# Side-chain changes in a minibinder designed against a ribonuclease P protein

The target was the ribonuclease P protein component of an unclassified Nitrospirota bacterium: MARLSEDRSFFLKKSGDIERVKKTGRRLPTPLFNLMSCRSDMPHARVGVIVGKRLGGAVVRNRAKRLFRELARRVRGRLVPGRDLLIFPRHGALEAAPLVLQEAWLAALRQQALMRSSEEA

The starting design was a helical minibinder of 66 residues: QEELSDEELLYIINILYLIAVMSDDERLKKLAKDLLKEVKERAKKEGNKELFEMIEEILESLKKQQ

Folding the sequences together gives this model.
């Protein structure tokens, strides 16, 4: 019960929320994906993965969505609260070695100040 | 001479980007940015518009970060 509730509240689904982040968010381009983020009134971070037709067919798009949802899930407890994030995978993310993609993801989160410090200052 | 695949180029670009973002060595960061500019110019000569535009966005983003 708690786990299903946490997943439902963690991943952005409503088009209004997604459109708000698209229009007002701060954009960070990287070689493997684009990241957008903005503030929200939610007590925790939320993440949406946006895959367009340019990425490929349905199999490719579903794989990209699953990959980035898993990456997001792995850092859920470390994300700064009150942030909505959108991830836009590029084609290269599907070809990158897992460790390379993971490092790029973490670097992008740090660049946007979206990671909580292990020591609160 | 030898041609790098798109995947190999993306690997190199991502490594250079990470150096430019994360290194503590200012000379290494500058070198990484200069190499990204060289890859951008090669992409332009080869007509690789998507790669050229991606690198240009990345370099612009790096200017804002210092």
């Amino acid at each position: 019960m708690a786990r299903l509730s946490e997943d439902r509240s963690f991943f952005l689904k409503k088009s209004g929320d997604i459109e708000r982040v698209k229009k007002t968010g701060r954009r960070l381009p990287t070689p493997l994906f684009n990241l957008m983020s903005c503030r929200s009134d939610m007590p925790h971070a939320r993440v949406g993965v946006i895959v367009g037709k340019r990425l490929g067919g349905a199999v490719v798009r579903n794989r990209a969505k699953r990959l980035f949802r898993e990456l997001a899930r792995r850092v859920r407890g470390r994300l700064v609260p009150g942030r909505d994030l959108l991830i836009f995978p590029r084609h290269g993310a599907l070809e990158a070695a897992p460790l390379v993609l993971q490092e790029a993801w973490l670097a992008a989160l740090r660049q946007q100040a979206l990671m909580r410090s292990s020591e609160e200052a | 001479q030898e041609e790098l695949s798109d995947e190999e180029l993306l690997y190199i670009i991502n490594i250079l980007y990470l150096i430019a973002v994360m290194s503590d060595d200012e000379r290494l960061k500058k070198l990484a940015k200069d190499l990204l500019k060289e890859v951008k110019e090669r992409a332009k000569k080869e007509g690789n518009k998507e790669l050229f535009e991606m690198i240009e966005e990345i370099l612009e983003s790096l200017k804002k970060q210092q």

The target site comprised a strand (R27 to T30), loop residues P31, L32, R90, A96 and A97, and helical residues G92, E95, V100, E103, A104, A107, A108 and Q111. All structures were predicted, and binding outcomes were inferred from them rather than measured. Each step mutated the best design so far, initially the starting design, which had no reliable placement on the target.

## Nonpolar positions on helices 1 and 3

The first step was L18H in helix 1, where the leucine had no assignable contacts. The variant's predicted affinity, set against the starting design, came out about even. It too lacked a settled position and was not kept.

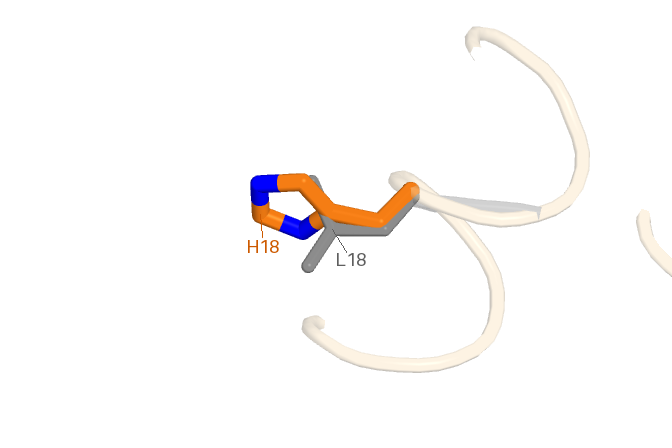
L18H, with the old binder laid onto the new pose, the old side chain gray and the new orange; target residues, blue elsewhere, are too distant to appear. Each close-up shows one of several predicted models, with close polar atoms joined by dashes; the text follows the consensus of the predictions, so the two can differ.

Y17I/V21A shrank two helix 1 side chains, also without known partners. Seemingly, this variant's computed affinity was lower than that of the starting design. With neither reliably placed, contacts could not explain the difference.

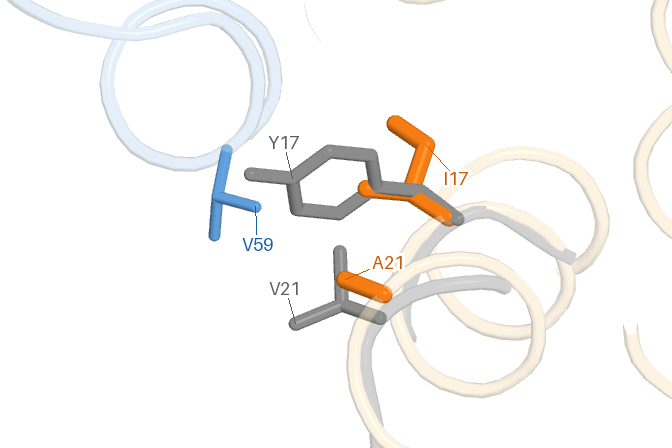
Y17I/V21A with target V59, the old binder laid onto the new pose.

L10T/I58V changed one residue each in helices 1 and 3, neither with defined contacts. Given these mutations, the binder was predicted to bind better, and it became the best design so far. A defined complex emerged, with binder V58 against target T30 and P31, and binder T10 grazing target P31, L32 and G92. Smaller side chains may have let the helices approach, though neither mutation was tested alone.

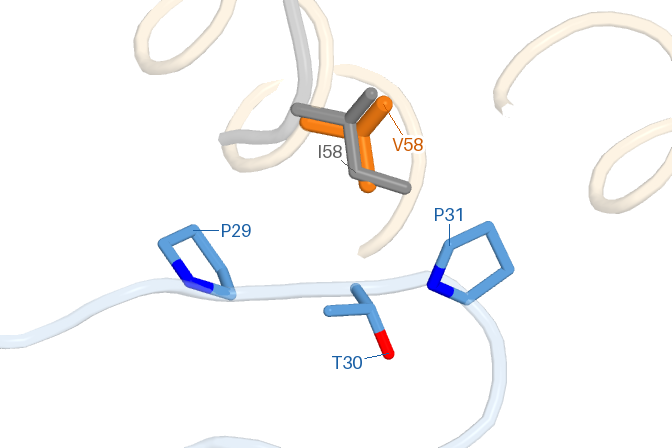
I58V with target P29, T30 and P31.

## Around target P31, R90 and E95

E7D/M54L shortened a helix 1 glutamate lying against the like-charged target E95 and replaced a helix 3 methionine resting on target P31 and R90. After these mutations, predicted affinity was far lower, and the binder's placement became uncertain. Branched leucine may have fitted less well than flexible methionine, although the aspartate could also have been responsible.

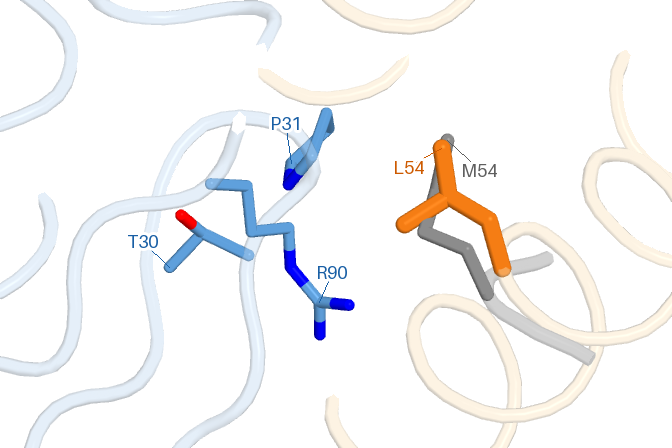
M54L with target T30, P31 and R90.

L18E/M54Q put polar groups where the leucine had met target A104 and the methionine target P31 and R90. This variant's binding was modelled as far weaker than that of the best design so far. No dependable complex remained, plausibly because burying polar groups costs them their contact with water.

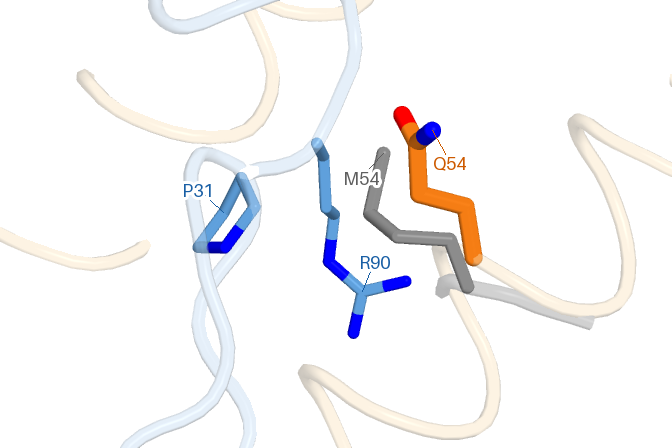
M54Q, overlaid on the earlier pose, with target P31 and R90.

I13A trimmed a helix 1 side chain that leaned on target P31. With this mutation, predicted binding held roughly steady, and the best design so far stood. Alanine only brushed the proline, suggesting that the isoleucine's contact was dispensable.

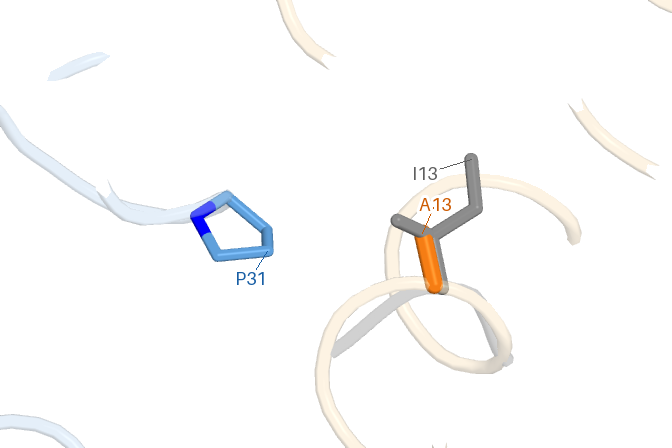
I13A with target P31.

In Y11F/I13M/M54G/E57Q, the tyrosine had touched target V100, the isoleucine target P31, and the methionine target P31 and R90. The helix 3 glutamate had lain on target P29 and formed salt bridges with target R27 and R90. The variant's computed affinity came out far behind, with no clear binding mode. Glycine, which removes packing and tends to destabilize helices, was one possible cause.

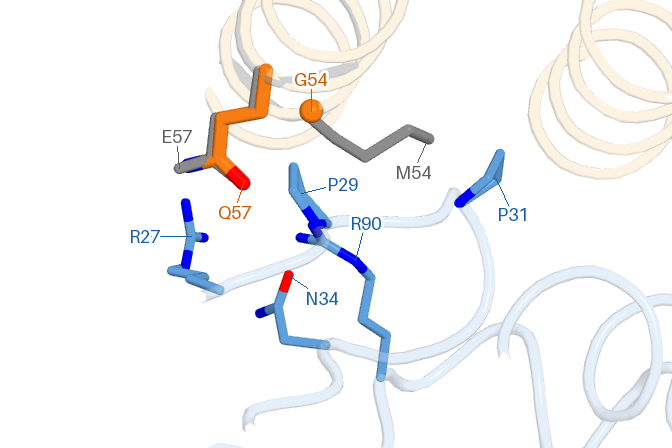
M54G/E57Q, overlaid on the earlier pose, with target R27, P29, P31, N34 and R90.

E7L/Y17Q/L18M/Q65N replaced the glutamate beside target E95, the tyrosine on target T30 and P31, and the leucine on target A104. Both the tyrosine and binder Q65, in helix 3, had hydrogen-bonded to target Q111. Predicted affinity was far lower, and the binder could no longer be placed. Losing the aromatic ring may have outweighed any relief of charge repulsion.

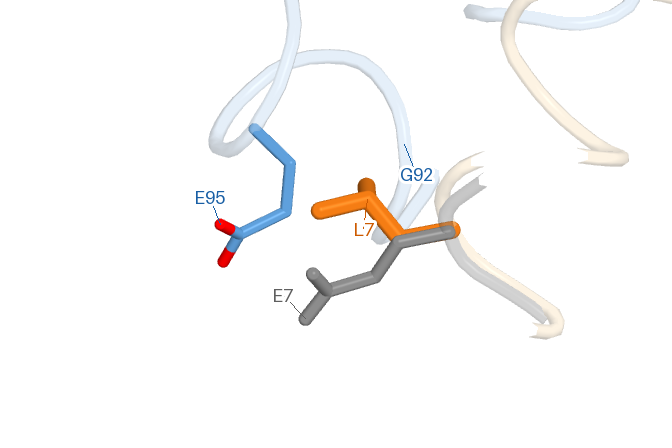
E7L, overlaid on the earlier pose, with target G92 and E95.

Y11Q/I13A/N14T/E57S altered the helix 1 residues touching target V100, P31 and L32, along with the glutamate paired with target R27 and R90. So mutated, the binder was expected to bind far better, and all four mutations were carried forward. Binder Q11 skimmed target E95, and binder A13 target P31. The threonine kept the asparagine's contacts with target P31 and L32, while the serine still met target P29. The salt bridges thus appeared unnecessary. Threonine's methyl group may have suited its nonpolar neighbours, but its contribution was not isolated.

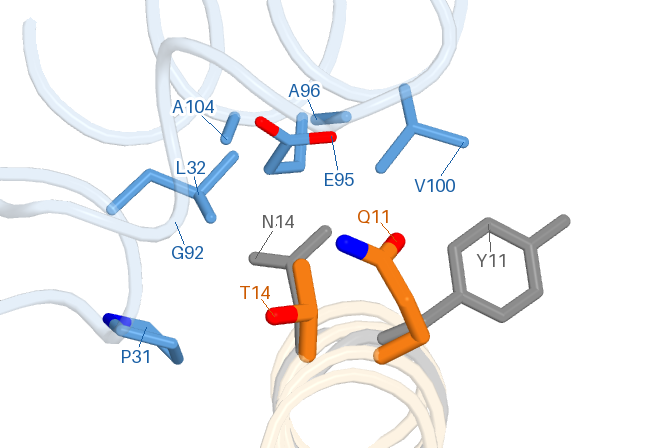
Y11Q/N14T with target P31, L32, G92, E95, A96, V100 and A104.

## Between the target strand and the helix bearing A104

L18R/V21L/E50G/V58I changed the leucine on target E103 and A104, the helix 1 valine on target Q111, a helix 3 glutamate without a steady partner, and the valine on target T30 and P31. Afterwards, computed affinity was far lower and the interface undefined. Restoring isoleucine, present in the unplaced starting design, may have crowded the target, although arginine or glycine could equally have done harm.

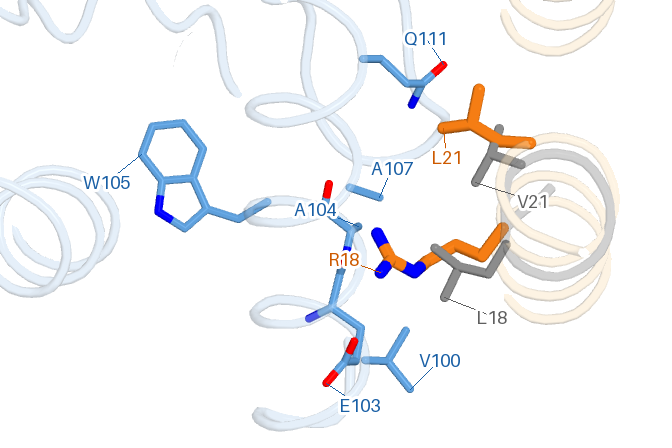
L18R/V21L, overlaid on the earlier pose, with target V100, E103, A104, W105, A107 and Q111.

V58D alone replaced the valine seated against target T30 and P31. Binding was predicted to be far weaker than that of the best design so far, and no reliable placement survived. A carboxylate was probably too costly to bury against the proline ring.

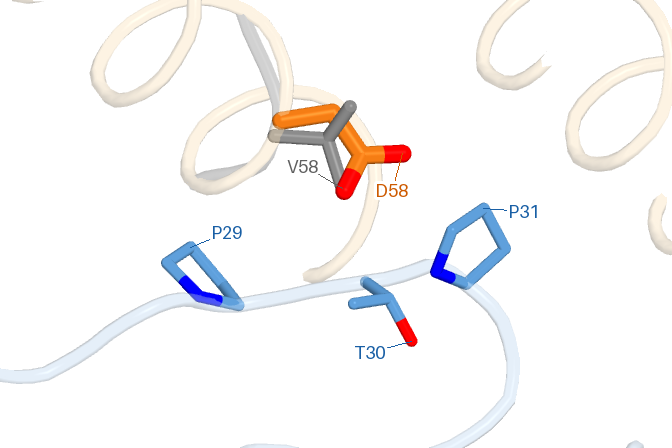
V58D, overlaid on the earlier pose, with target P29, T30 and P31.

T14Y/Y17F/L18K/Q66R affected the threonine on target P31 and L32, the tyrosine bonded to target Q111, the leucine on target E103 and A104, and a terminal glutamine with no lasting contact. With these mutations, modelled binding weakened sharply. The complex became uncertain, perhaps because a ring at binder position 14 was too bulky.

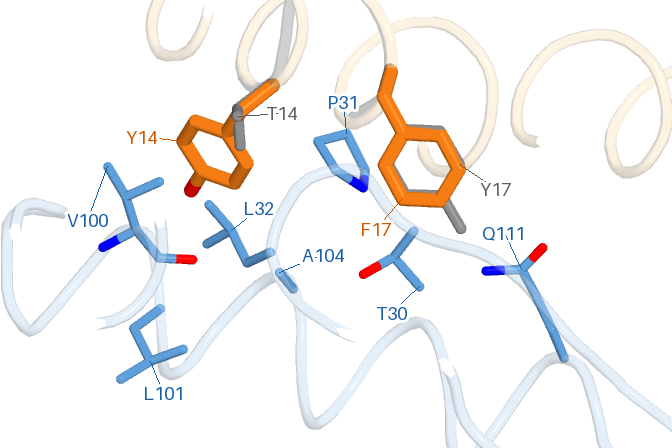
T14Y/Y17F, overlaid on the earlier pose, with target T30, P31, L32, V100, L101, A104 and Q111.

Q11L/T14L/L18M/V58Y replaced the glutamine near target E95, the same threonine and leucine, and the valine on target T30 and P31. The variant's predicted affinity came out far behind, and its contacts could not be assigned. Larger side chains at binder positions 14 and 58 may have pushed the helices off target P31.

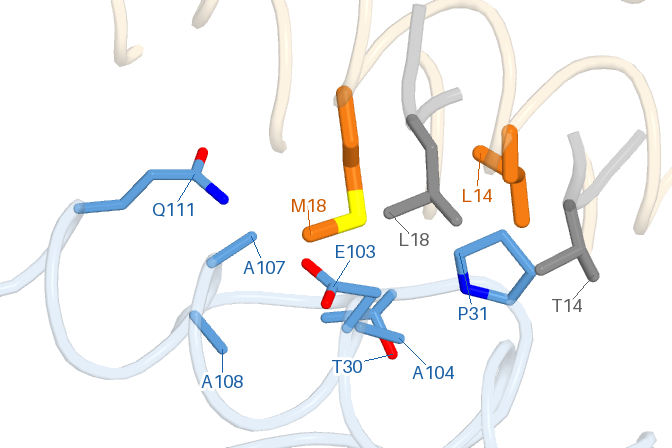
T14L/L18M, overlaid on the earlier pose, with target T30, P31, E103, A104, A107, A108 and Q111.

S61V exchanged a helix 3 serine that rested on target P29. Seemingly, computed affinity was about the same, and serine was retained. Valine reached target L28 as well as P29, while binder Y17 lost contact with target T30, so gain and loss may have cancelled.

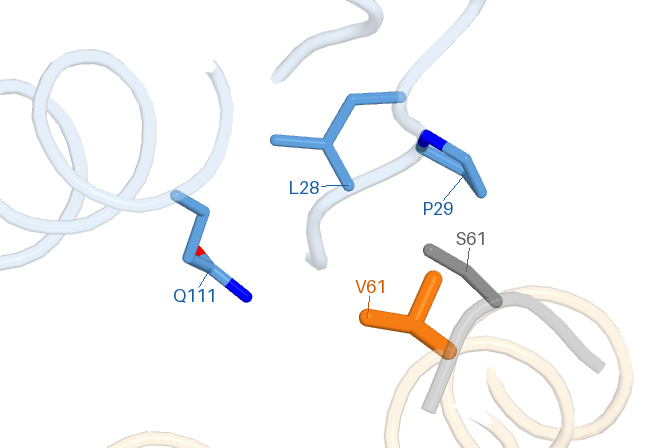
S61V with target L28, P29 and Q111.

T14I/M22R replaced the threonine on target P31 and L32 and a helix 1 methionine that scarcely reached target E103. Given this pair, the binder was predicted to bind far worse. Yet isoleucine kept the threonine's partners, and arginine formed a salt bridge with target E103. The contacts did not explain the loss.

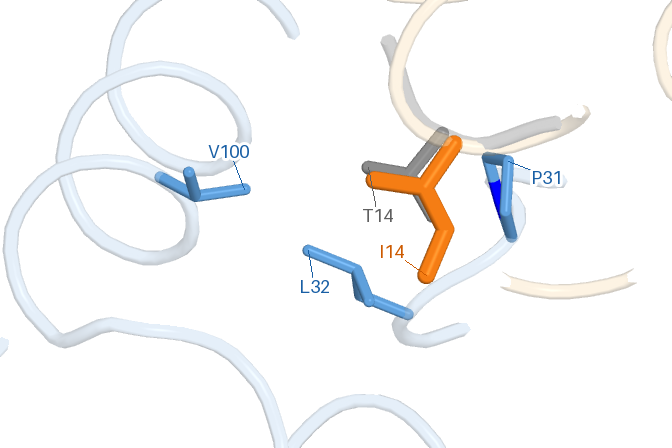
T14I with target P31, L32 and V100.

Y17W enlarged the aromatic residue that covered target T30 and P31 and hydrogen-bonded to target Q111. After this mutation, predicted affinity was far higher, and the variant became the best design so far. Tryptophan gave up the hydrogen bond but kept the packing and extended it to target A104, A107 and A108. Its broad indole probably filled the space above these small alanines, spanning strand and helix.

Elsewhere, binder Q11 gained a hydrogen bond to the backbone of target A97, and binder S57 one to target R27. Binder M22 settled on target A107, while binder L18 left target A104.

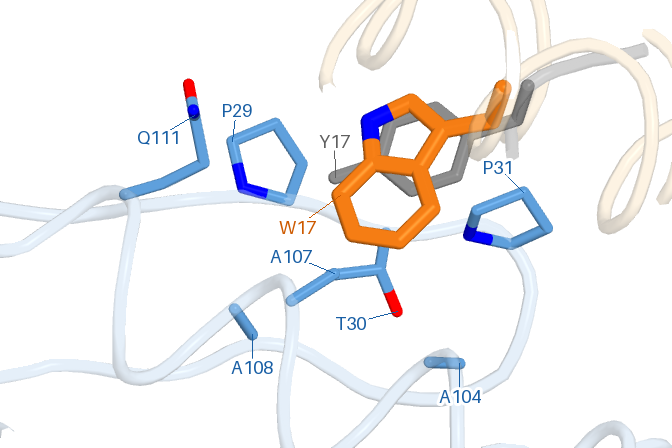
Y17W with target P29, T30, P31, A104, A107, A108 and Q111.

## From target P29 across to A97

S61A removed the hydroxyl from the serine on target P29. This variant's modelled binding was roughly on par with that of the best design so far, and it was not adopted. Alanine kept the contact, suggesting that the hydroxyl mattered little. Binder L18 regained target A104, and binder S57 lost its bond to target R27.

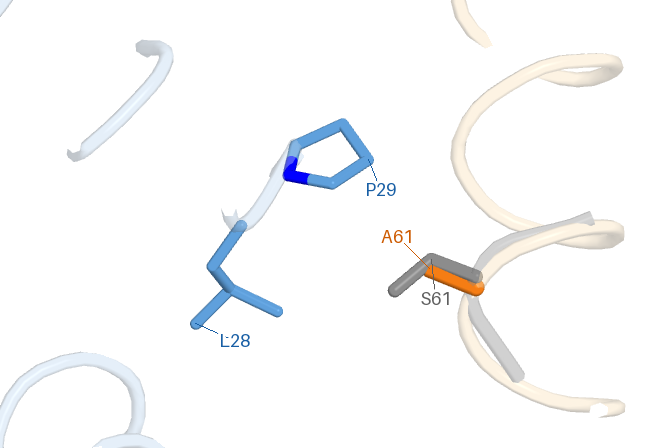
S61A with target L28 and P29.

Q11H/W17T/M54N/Q65Y replaced the glutamines bonded to target A97 and Q111, the tryptophan spanning strand and helix, and the methionine on target P31 and R90. With these mutations, predicted binding weakened greatly, leaving no trustworthy complex. Threonine and asparagine were probably too small and polar to replace the lost packing.

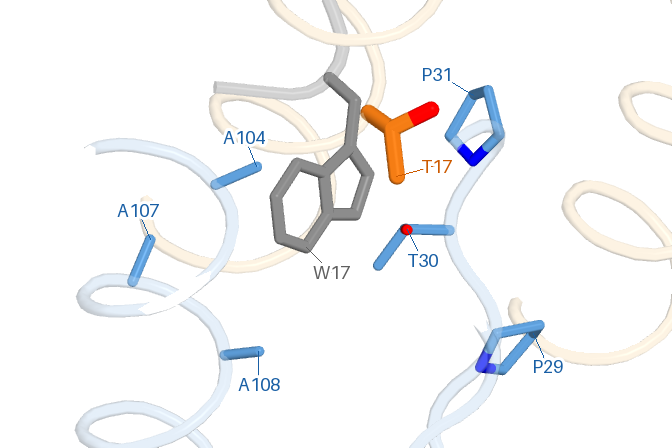
W17T with target P29, T30, P31, A104, A107 and A108.

Q11M/A13E/L18N/S57Q changed the glutamine bonded to target A97, the alanine near target P31, the leucine on target E103, and the serine contacting target R27 and P29. The variant's computed affinity came out far behind, and its position was unresolved. A charge beside the proline, lost hydrogen bonding or asparagine's poor helix propensity could each have contributed.

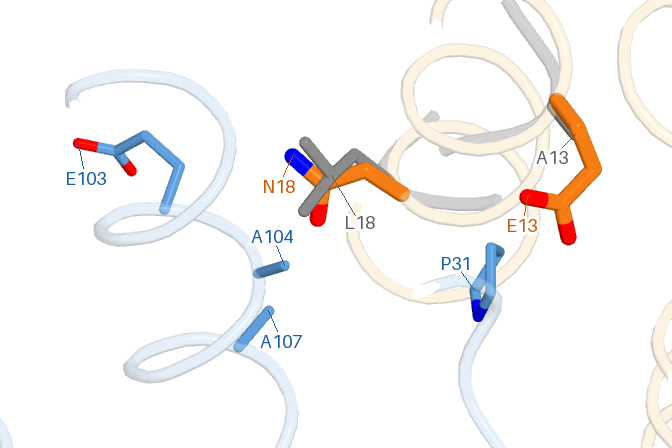
A13E/L18N, overlaid on the earlier pose, with target P31, E103, A104 and A107.

## The interface as a whole

The best design overall, L10T/Y11Q/I13A/N14T/Y17W/E57S/I58V, had a confidently modelled interface and was predicted to bind far better than the start: QEELSDEELTQIATILWLIAVMSDDERLKKLAKDLLKEVKERAKKEGNKELFEMIESVLESLKKQQ

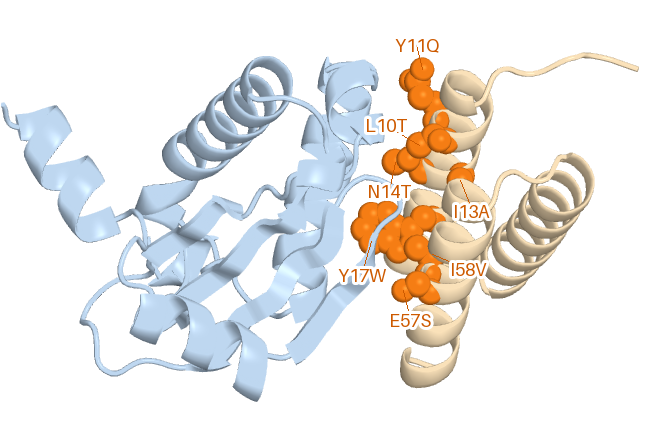
The final complex, with the target pale blue, the binder pale orange and side chains differing from the start as orange spheres.

The predictions favored a binder that surrounded target P31 with closely fitting, uncharged side chains. Single mutations gave the clearest evidence: tryptophan over tyrosine at binder position 17, reaching the target's helical alanines, and nonpolar valine over aspartate at 58. Combined mutations suggested, less firmly, a small threonine at 14, leucine at 18 and methionine at 54.

Around this core, binder Q11, S57 and Q65 supplied neutral hydrogen-bonding groups, and binder V21 and M22 added packing. Binder position 13 tolerated isoleucine or alanine, and 61 serine, alanine or valine. The predictions disfavored charge at 58 and, in combination with other mutations, bulk at 14 or 58, charge at 18, and loss of the ring at 17 or the methionine at 54. Salt bridges alone were a poor guide to predicted affinity.